# Mutating an antibody Fv against a HicB-like antitoxin

The target was a HicB-like antitoxin domain-containing protein from the Terrabacteria group.

Target sequence: MQKITSNLPLSYYMELKYQIILIPDPSGGYVATIEELPGCLSQGDSIEEALDNIAEAKELWLECTYENKQEIELPRTSGNFERYIIRYI

Starting heavy (HC) and light (LC) chains, each numbered sequentially: VH: EVQLVESGGGLVQPGGSLRLSCAASGFTLSIYAMHWVRQAPGKGLEWVAGIISKYGRTYYADSVKGRFTISADTSKNTAYLQMNSLRAEDTAVYYCARGEPGESGILEYWGQGTLVTVSS VL: DIQMTQSPSSLSASVGDRVTITCRASQDSYFGVAWYQQKPGKAPKLLISWYDKLESGVPSRFSGSGSGTDFTLTISSLQPEDFATYYCQQGKYDPPTFGQGTKVEIK

Here is the predicted structure of the unmutated complex.
Amino acid sequence: MQKITSNLPLSYYMELKYQIILIPDPSGGYVATIEELPGCLSQGDSIEEALDNIAEAKELWLECTYENKQEIELPRTSGNFERYIIRYI
Amino acid sequence: EVQLVESGGGLVQPGGSLRLSCAASGFTLSIYAMHWVRQAPGKGLEWVAGIISKYGRTYYADSVKGRFTISADTSKNTAYLQMNSLRAEDTAVYYCARGEPGESGILEYWGQGTLVTVSS
Amino acid sequence: DIQMTQSPSSLSASVGDRVTITCRASQDSYFGVAWYQQKPGKAPKLLISWYDKLESGVPSRFSGSGSGTDFTLTISSLQPEDFATYYCQQGKYDPPTFGQGTKVEIK
Repeated sequence: MQKITSNLPLSYYMELKYQIILIPDPSGGYVATIEELPGCLSQGDSIEEALDNIAEAKELWLECTYENKQEIELPRTSGNFERYIIRYI
Repeated sequence: EVQLVESGGGLVQPGGSLRLSCAASGFTLSIYAMHWVRQAPGKGLEWVAGIISKYGRTYYADSVKGRFTISADTSKNTAYLQMNSLRAEDTAVYYCARGEPGESGILEYWGQGTLVTVSS
Repeated sequence: DIQMTQSPSSLSASVGDRVTITCRASQDSYFGVAWYQQKPGKAPKLLISWYDKLESGVPSRFSGSGSGTDFTLTISSLQPEDFATYYCQQGKYDPPTFGQGTKVEIK
């Protein structure tokens, strides 16, 4: 687990590529979450909408956490682009 | 030190209007979800509305859709609830609350509330 | 809407007792479950977020647990300052919903 706090600019964290997990919702649509960022989740009526919304939720999560000087876990997966998987339950 | 201060409550007749304010300090309002939750006398908590002002997204409980409008003025670090067409069942203490980081509906900080009474 | 059904609606307990309050969601909750404490005349205070995460400054005698649709708040050794009403809540914006509350009174 890689965690970096305080000495890097917010822009460094904003460029990190996290894996996104999409979960089909029983009422329709998808829930999106980022496991490394506790509480960072969103939803959408389609995969595209859920991906757009989680991108915004990630920005808010990072901005809040950075402003509060709290720990930000680095992505557990390597890669140059965001990825998503669909988790069926 | 996060602080939320509600104001604007009072006595109003059915069909009337009120505007509630929630002055925020100790954090940047625009990067959090902000919420209004109400509590009728002797009753439980009811979520009313939410806003994520950075992205211009608003959400409303069905009981208030079309009558209430949530908004924010980021230059004043203040959220608002415009309440129109008020009914007796809107009588409650109205709390302003700040959501946890991200878009969670879990409410980390609360103001002390402002009383709205809708009565003839 | 996801309905949160809380039980019991009230209970009486003595200082030092172990108290358990339960909450059932009408469907699986993916958006977190939280517990709030509210004392008369005051705003609610967040105790537990994300099922079991203790908020800063909350005594360790409070704990949360549960999965799927069933969640619990436990106070391991009730203290005089713990007499209050407790609410569970789920955070999905369709809309966020609260349980009906559980009033904890001194026996």

All structures and binding outcomes here are predictions from modelled interfaces, and none was measured.

## Trial 1

The mutations were HC tyrosine 32 to threonine and HC tyrosine 55 to arginine. Tyr32 had touched target Cys64 and hydrogen-bonded to Asn68; Tyr55 had lain against target Glu56 and Leu60 and hydrogen-bonded to Glu59. Predicted binding was much weaker than for the starting sequence, which remained the working design. No reliable pose emerged to explain the loss.

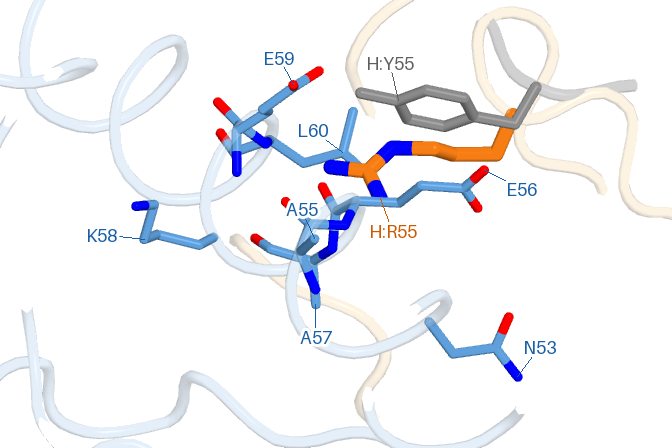
HC tyrosine 55 (gray) to arginine (orange), overlaid on the earlier pose near target Glu56, Glu59 and Leu60 (blue). These views use one predicted model apiece and draw its polar contacts as dashes; a bond that most other predictions lack is treated as absent in the text.

## Trial 2

This trial changed HC alanine 33 to isoleucine, serine 53 to alanine and arginine 57 to lysine. Only Arg57 had held a steady contact, a salt bridge to target Glu56. Set against the working design, the variant was far superior in modelled binding, and all three mutations were kept. HC Lys57 preserved the bridge and added a hydrogen bond to target Asn53. That may have helped, though the other mutations could have contributed by shaping the loops.

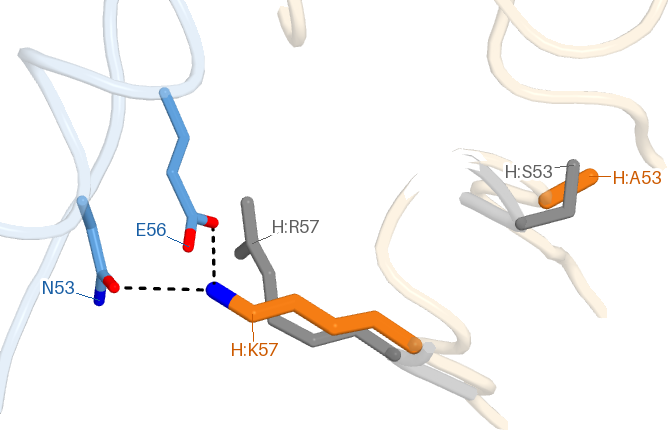
HC arginine 57 to lysine and serine 53 to alanine, with target Asn53 and Glu56.

## Trial 3

HC isoleucine 33 to alanine came with HC glutamate 103 to proline and LC tyrosine 30 to isoleucine. Ile33 had lacked steady contacts. Glu103 had hydrogen-bonded to target Ser42 and touched Ala57, while Tyr30 had rested on target Ile23, Pro26 and Val31. The variant was predicted to underperform the working design badly and was dropped. Its placement was too uncertain to reveal why.

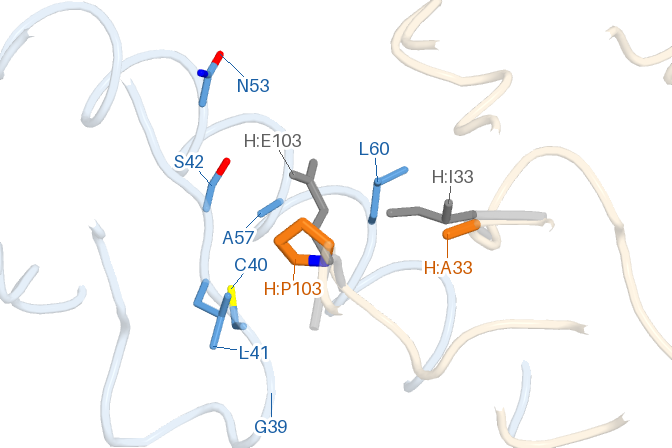
HC glutamate 103 to proline and isoleucine 33 to alanine, overlaid on the earlier pose near target Ser42 and Ala57.

## Trial 4

HC tyrosine 55 to leucine was paired with LC lysine 92 to glycine. Tyr55 had sat against the target helix; Lys92 had salt-bridged target Asp25, hydrogen-bonded to Ser27 and touched Gln43. For predicted binding, the pair was strongly detrimental and was discarded. HC Leu55 still touched target Glu56 and Leu60 but had no hydroxyl for Glu59, and LC Gly92 made no lasting contact. Lost polar interactions at either site were plausibly responsible.

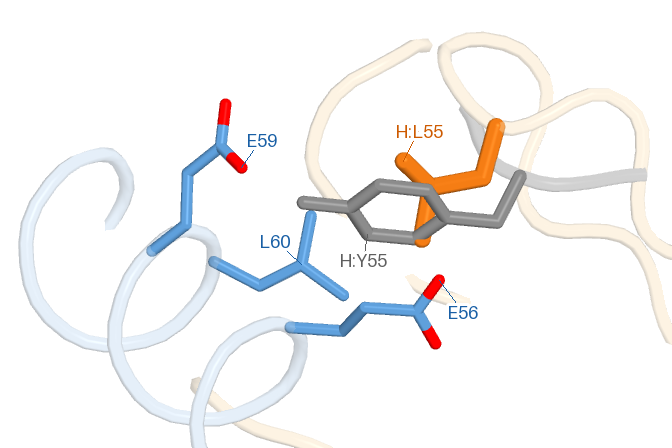
HC tyrosine 55 to leucine, with target Glu56, Glu59 and Leu60.

## Trial 5

The mutations were HC isoleucine 52 to leucine, HC lysine 54 to arginine and LC lysine 92 to arginine. Both HC residues had touched target Leu60, with Lys54 also bridging target Glu59 and Glu63; Lys92 had paired with target Asp25. Computed binding was much weaker, and none was kept. HC Leu52 still reached target Leu60 and LC Arg92 still bridged target Asp25, but HC Arg54 retained only target Glu63. Arginine's broader tip may have fitted poorly there despite its matching charge.

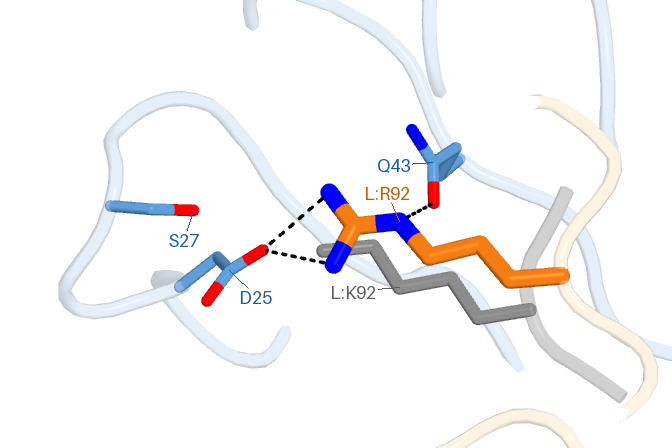
LC lysine 92 to arginine, with target Asp25, Ser27 and Gln43.

## Trial 6

This trial changed HC tyrosine 32 to aspartate, isoleucine 52 to phenylalanine and lysine 54 to valine. The old residues had lined the target helix between Glu59 and Asn68. Compared with the working design, the variant had far inferior predicted binding and was set aside. It yielded no trustworthy pose, though adding an acid and removing a base probably suited this acidic helix poorly.

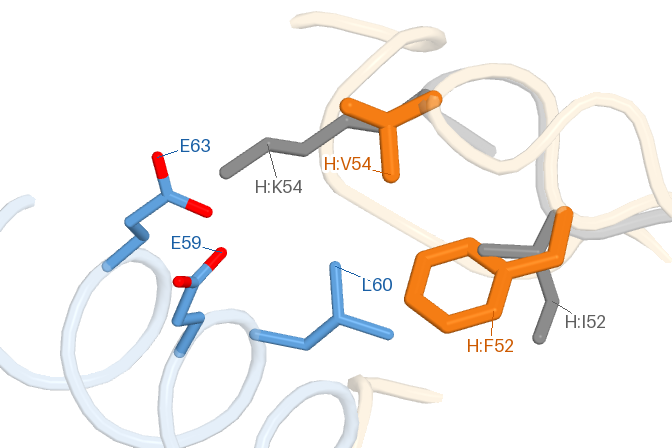
HC lysine 54 to valine and isoleucine 52 to phenylalanine, overlaid on the earlier pose near target Glu59, Leu60 and Glu63.

## Trial 7

LC glutamine 27 to lysine joined LC tyrosine 30 to glutamine and LC tryptophan 50 to threonine. Gln27 had grazed the target around Pro26, Tyr30 had covered target Ile23, Pro26 and Val31, and Trp50 had lain on target Gly39 and Leu41. The variant was expected to fall far short of the working design and was dropped. Without a dependable pose, lost aromatic packing was only a possible explanation.

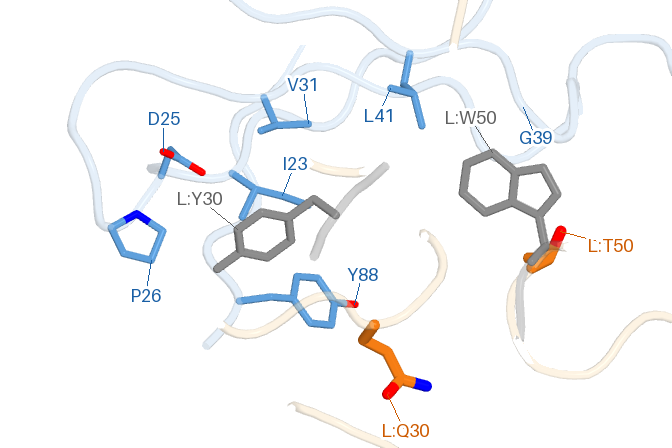
LC tyrosine 30 to glutamine and tryptophan 50 to threonine, overlaid on the earlier pose near target Val31 and Leu41.

## Trial 8

HC tyrosine 32 to arginine, alone, replaced the ring contacting target Cys64 and Asn68. For modelled binding it was highly detrimental, so tyrosine stayed. HC Arg32 still touched target Cys64 but lost the Asn68 hydrogen bond, suggesting that the ring, the bond or both mattered.

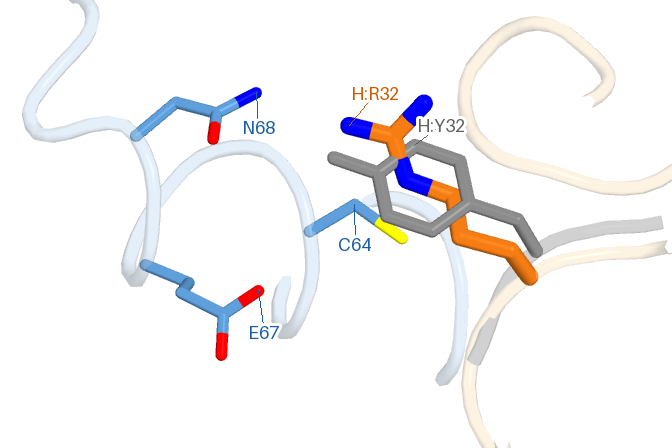
HC tyrosine 32 to arginine, with target Cys64, Glu67 and Asn68.

## Trial 9

HC tyrosine 55 to leucine was combined with HC proline 101 to serine. Tyr55 had contacted target Glu56, Glu59 and Leu60, and Pro101 had nestled against target Trp61 and Cys64. Predicted binding was much weaker, and neither mutation was retained. The complex could not be modelled confidently, leaving their separate effects unknown.

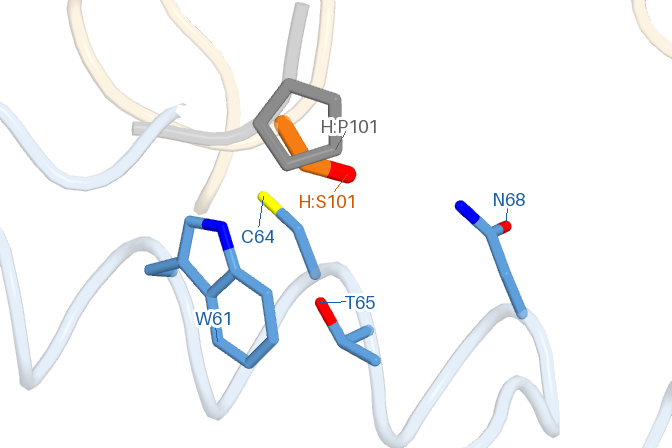
HC proline 101 to serine, with target Trp61 and Cys64.

## Trial 10

LC proline 95 to serine altered a residue with no steady target contact. Beside the working design, the variant showed superior computed binding and was adopted. Serine made no steady contact either, but LC Lys92 gained a hydrogen bond to target Gln43, and LC Tyr93 gained packing and a hydrogen bond with target Ser42. Removing proline's backbone constraint probably let the loop settle against this strand.

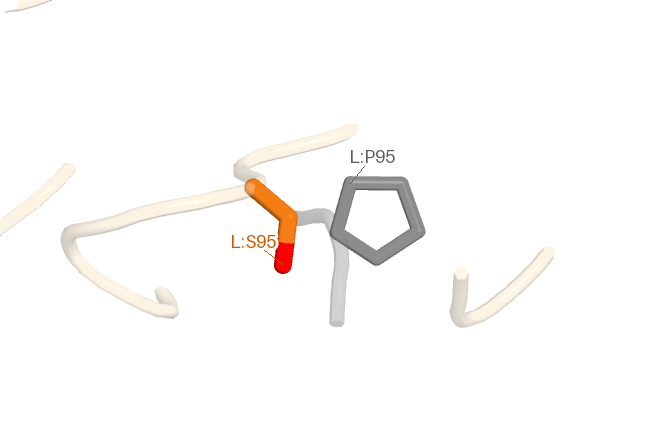
LC proline 95 to serine, with no target residue near enough to draw.

## Trial 11

HC tyrosine 32 to lysine revisited the contact with target Cys64 and Asn68. The variant was predicted to underperform the working design by a wide margin and was discarded. HC Lys32 still touched target Cys64 and gained a salt bridge to Glu67, but the Asn68 bond vanished and HC Ile31 lost its contact with target Cys64. The new charge pair apparently could not replace the ring's fit.

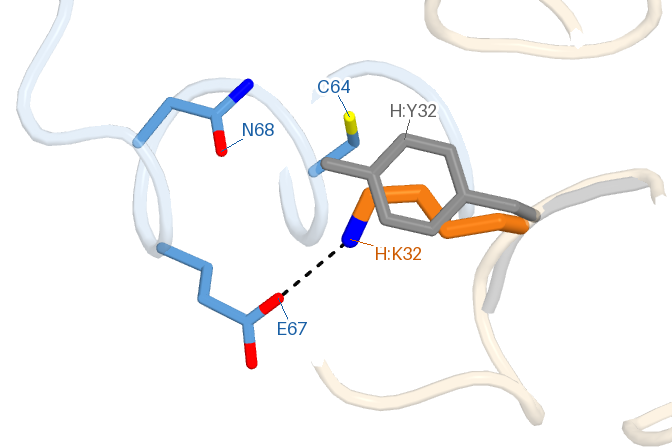
HC tyrosine 32 to lysine, with target Cys64, Glu67 and Asn68.

## Trial 12

The mutation was HC glutamate 103 to glutamine. Glutamate had hydrogen-bonded to target Ser42 and touched Ala57, close to the like-charged Glu56. For predicted binding the change was roughly neutral, and it was not kept. Glutamine preserved both contacts without the charge, suggesting that the repulsion had cost little.

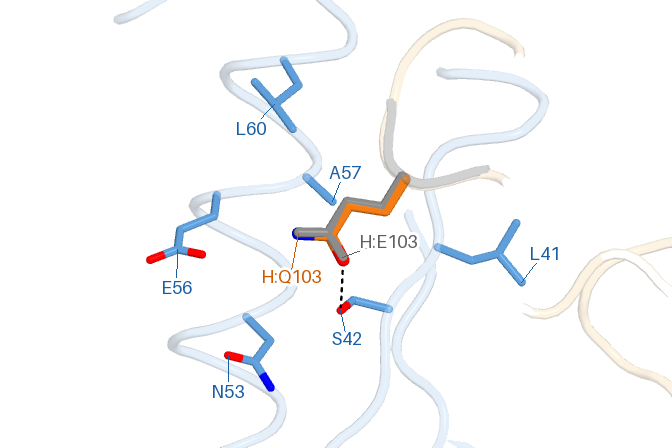
HC glutamate 103 to glutamine, with target Ser42, Glu56 and Ala57.

## Trial 13

HC tyrosine 32 to tryptophan accompanied HC glutamate 103 to valine. Tyr32 had contacted target Cys64 and Asn68, and Glu103 target Ser42 and Ala57. Modelled binding was stronger, and both entered the working design. HC Trp32 lay against target Cys64 and Asn68 and hydrogen-bonded to Glu67. HC Val103 still touched target Ala57 but gave up the Ser42 bond. The larger ring, a nonpolar neighbour for Ala57, or both could have explained the gain.

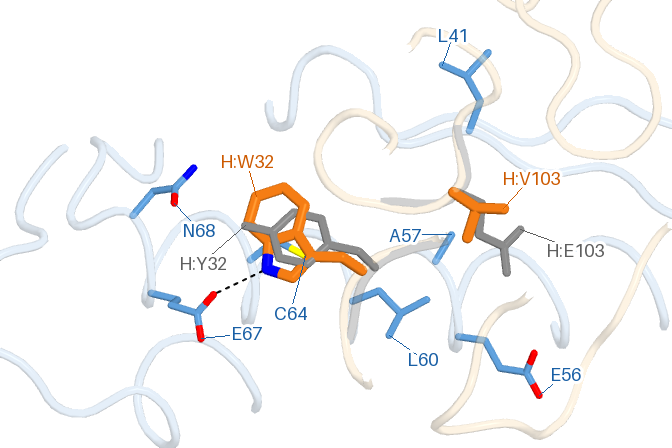
HC glutamate 103 to valine and tyrosine 32 to tryptophan, with target Ala57, Cys64, Glu67 and Asn68.

## Trial 14

The mutations were HC tryptophan 32 to tyrosine, HC lysine 57 to asparagine and LC tryptophan 50 to leucine. Trp32 had engaged target Cys64, Glu67 and Asn68, Lys57 had bridged target Glu56, and Trp50 had covered target Gly39 and Leu41. Against the working design, predicted binding was inferior, so nothing changed. HC Tyr32 resumed its earlier contacts, HC Asn57 lost the bridge, and LC Leu50 traded target Leu41 for Pro38. LC Tyr93 also lost its bond to target Ser42. Any of these might have contributed.

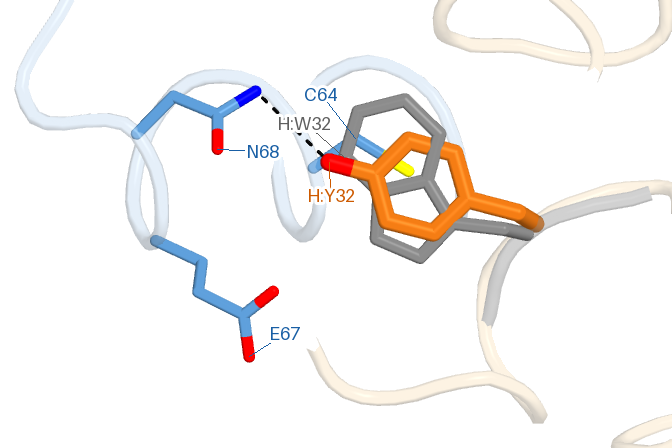
HC tryptophan 32 to tyrosine, with target Cys64, Glu67 and Asn68.

## Trial 15

HC isoleucine 31 to valine came with HC tyrosine 55 to aspartate and LC tyrosine 93 to arginine. Ile31 had touched target Glu63 and Cys64; Tyr55, target Glu56, Glu59 and Leu60; and Tyr93, target Ser42 and Gln43. The variant was predicted to trail the working design greatly and was dropped. HC Val31 kept its contacts, but HC Asp55 lost tyrosine's and placed a negative charge beside target Glu56, a likely penalty. LC Arg93 left the strand to bridge that glutamate, and LC Asp94 lost a hydrogen bond to target Gln43.

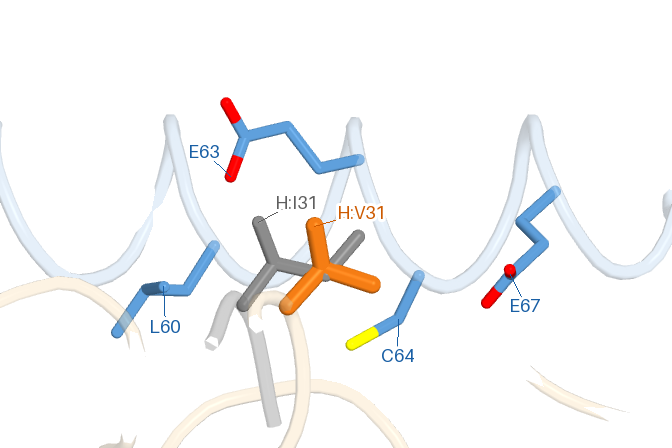
HC isoleucine 31 to valine, with target Glu63 and Cys64.

## What the predictions favored

The best design came from trial 13, with far better predicted binding than the start. It carried HC Trp32, Ile33, Ala53, Lys57 and Val103, and LC Ser95.

Final sequence: VH: EVQLVESGGGLVQPGGSLRLSCAASGFTLSIWIMHWVRQAPGKGLEWVAGIIAKYGKTYYADSVKGRFTISADTSKNTAYLQMNSLRAEDTAVYYCARGEPGVSGILEYWGQGTLVTVSS VL: DIQMTQSPSSLSASVGDRVTITCRASQDSYFGVAWYQQKPGKAPKLLISWYDKLESGVPSRFSGSGSGTDFTLTISSLQPEDFATYYCQQGKYDSPTFGQGTKVEIK

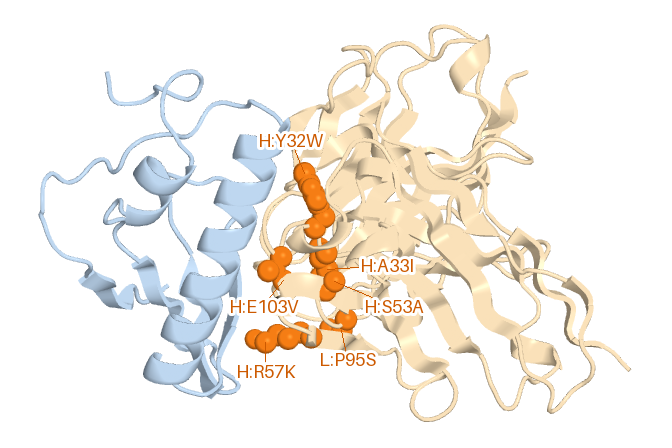
The final complex, with the target pale blue, the binder pale orange and the changed side chains as orange spheres.

Along the target's acidic helix, the predictions favored lysines at HC 54 and 57, aromatic hydrogen-bond donors at HC 32 and 55, and nonpolar packing from HC Ile31, Ile52, Pro101 and Val103. Over the target's strands, they favored aromatics at LC 30, 31 and 50, with hydrogen bonds from LC 92 to 94, apparently helped by serine at LC 95.

The clearest thing to avoid was a flexible positive side chain at HC 32. Combined mutations argued, less directly, against adding acids beside the helix, shrinking the contacting aromatics or replacing the salt-bridging lysines.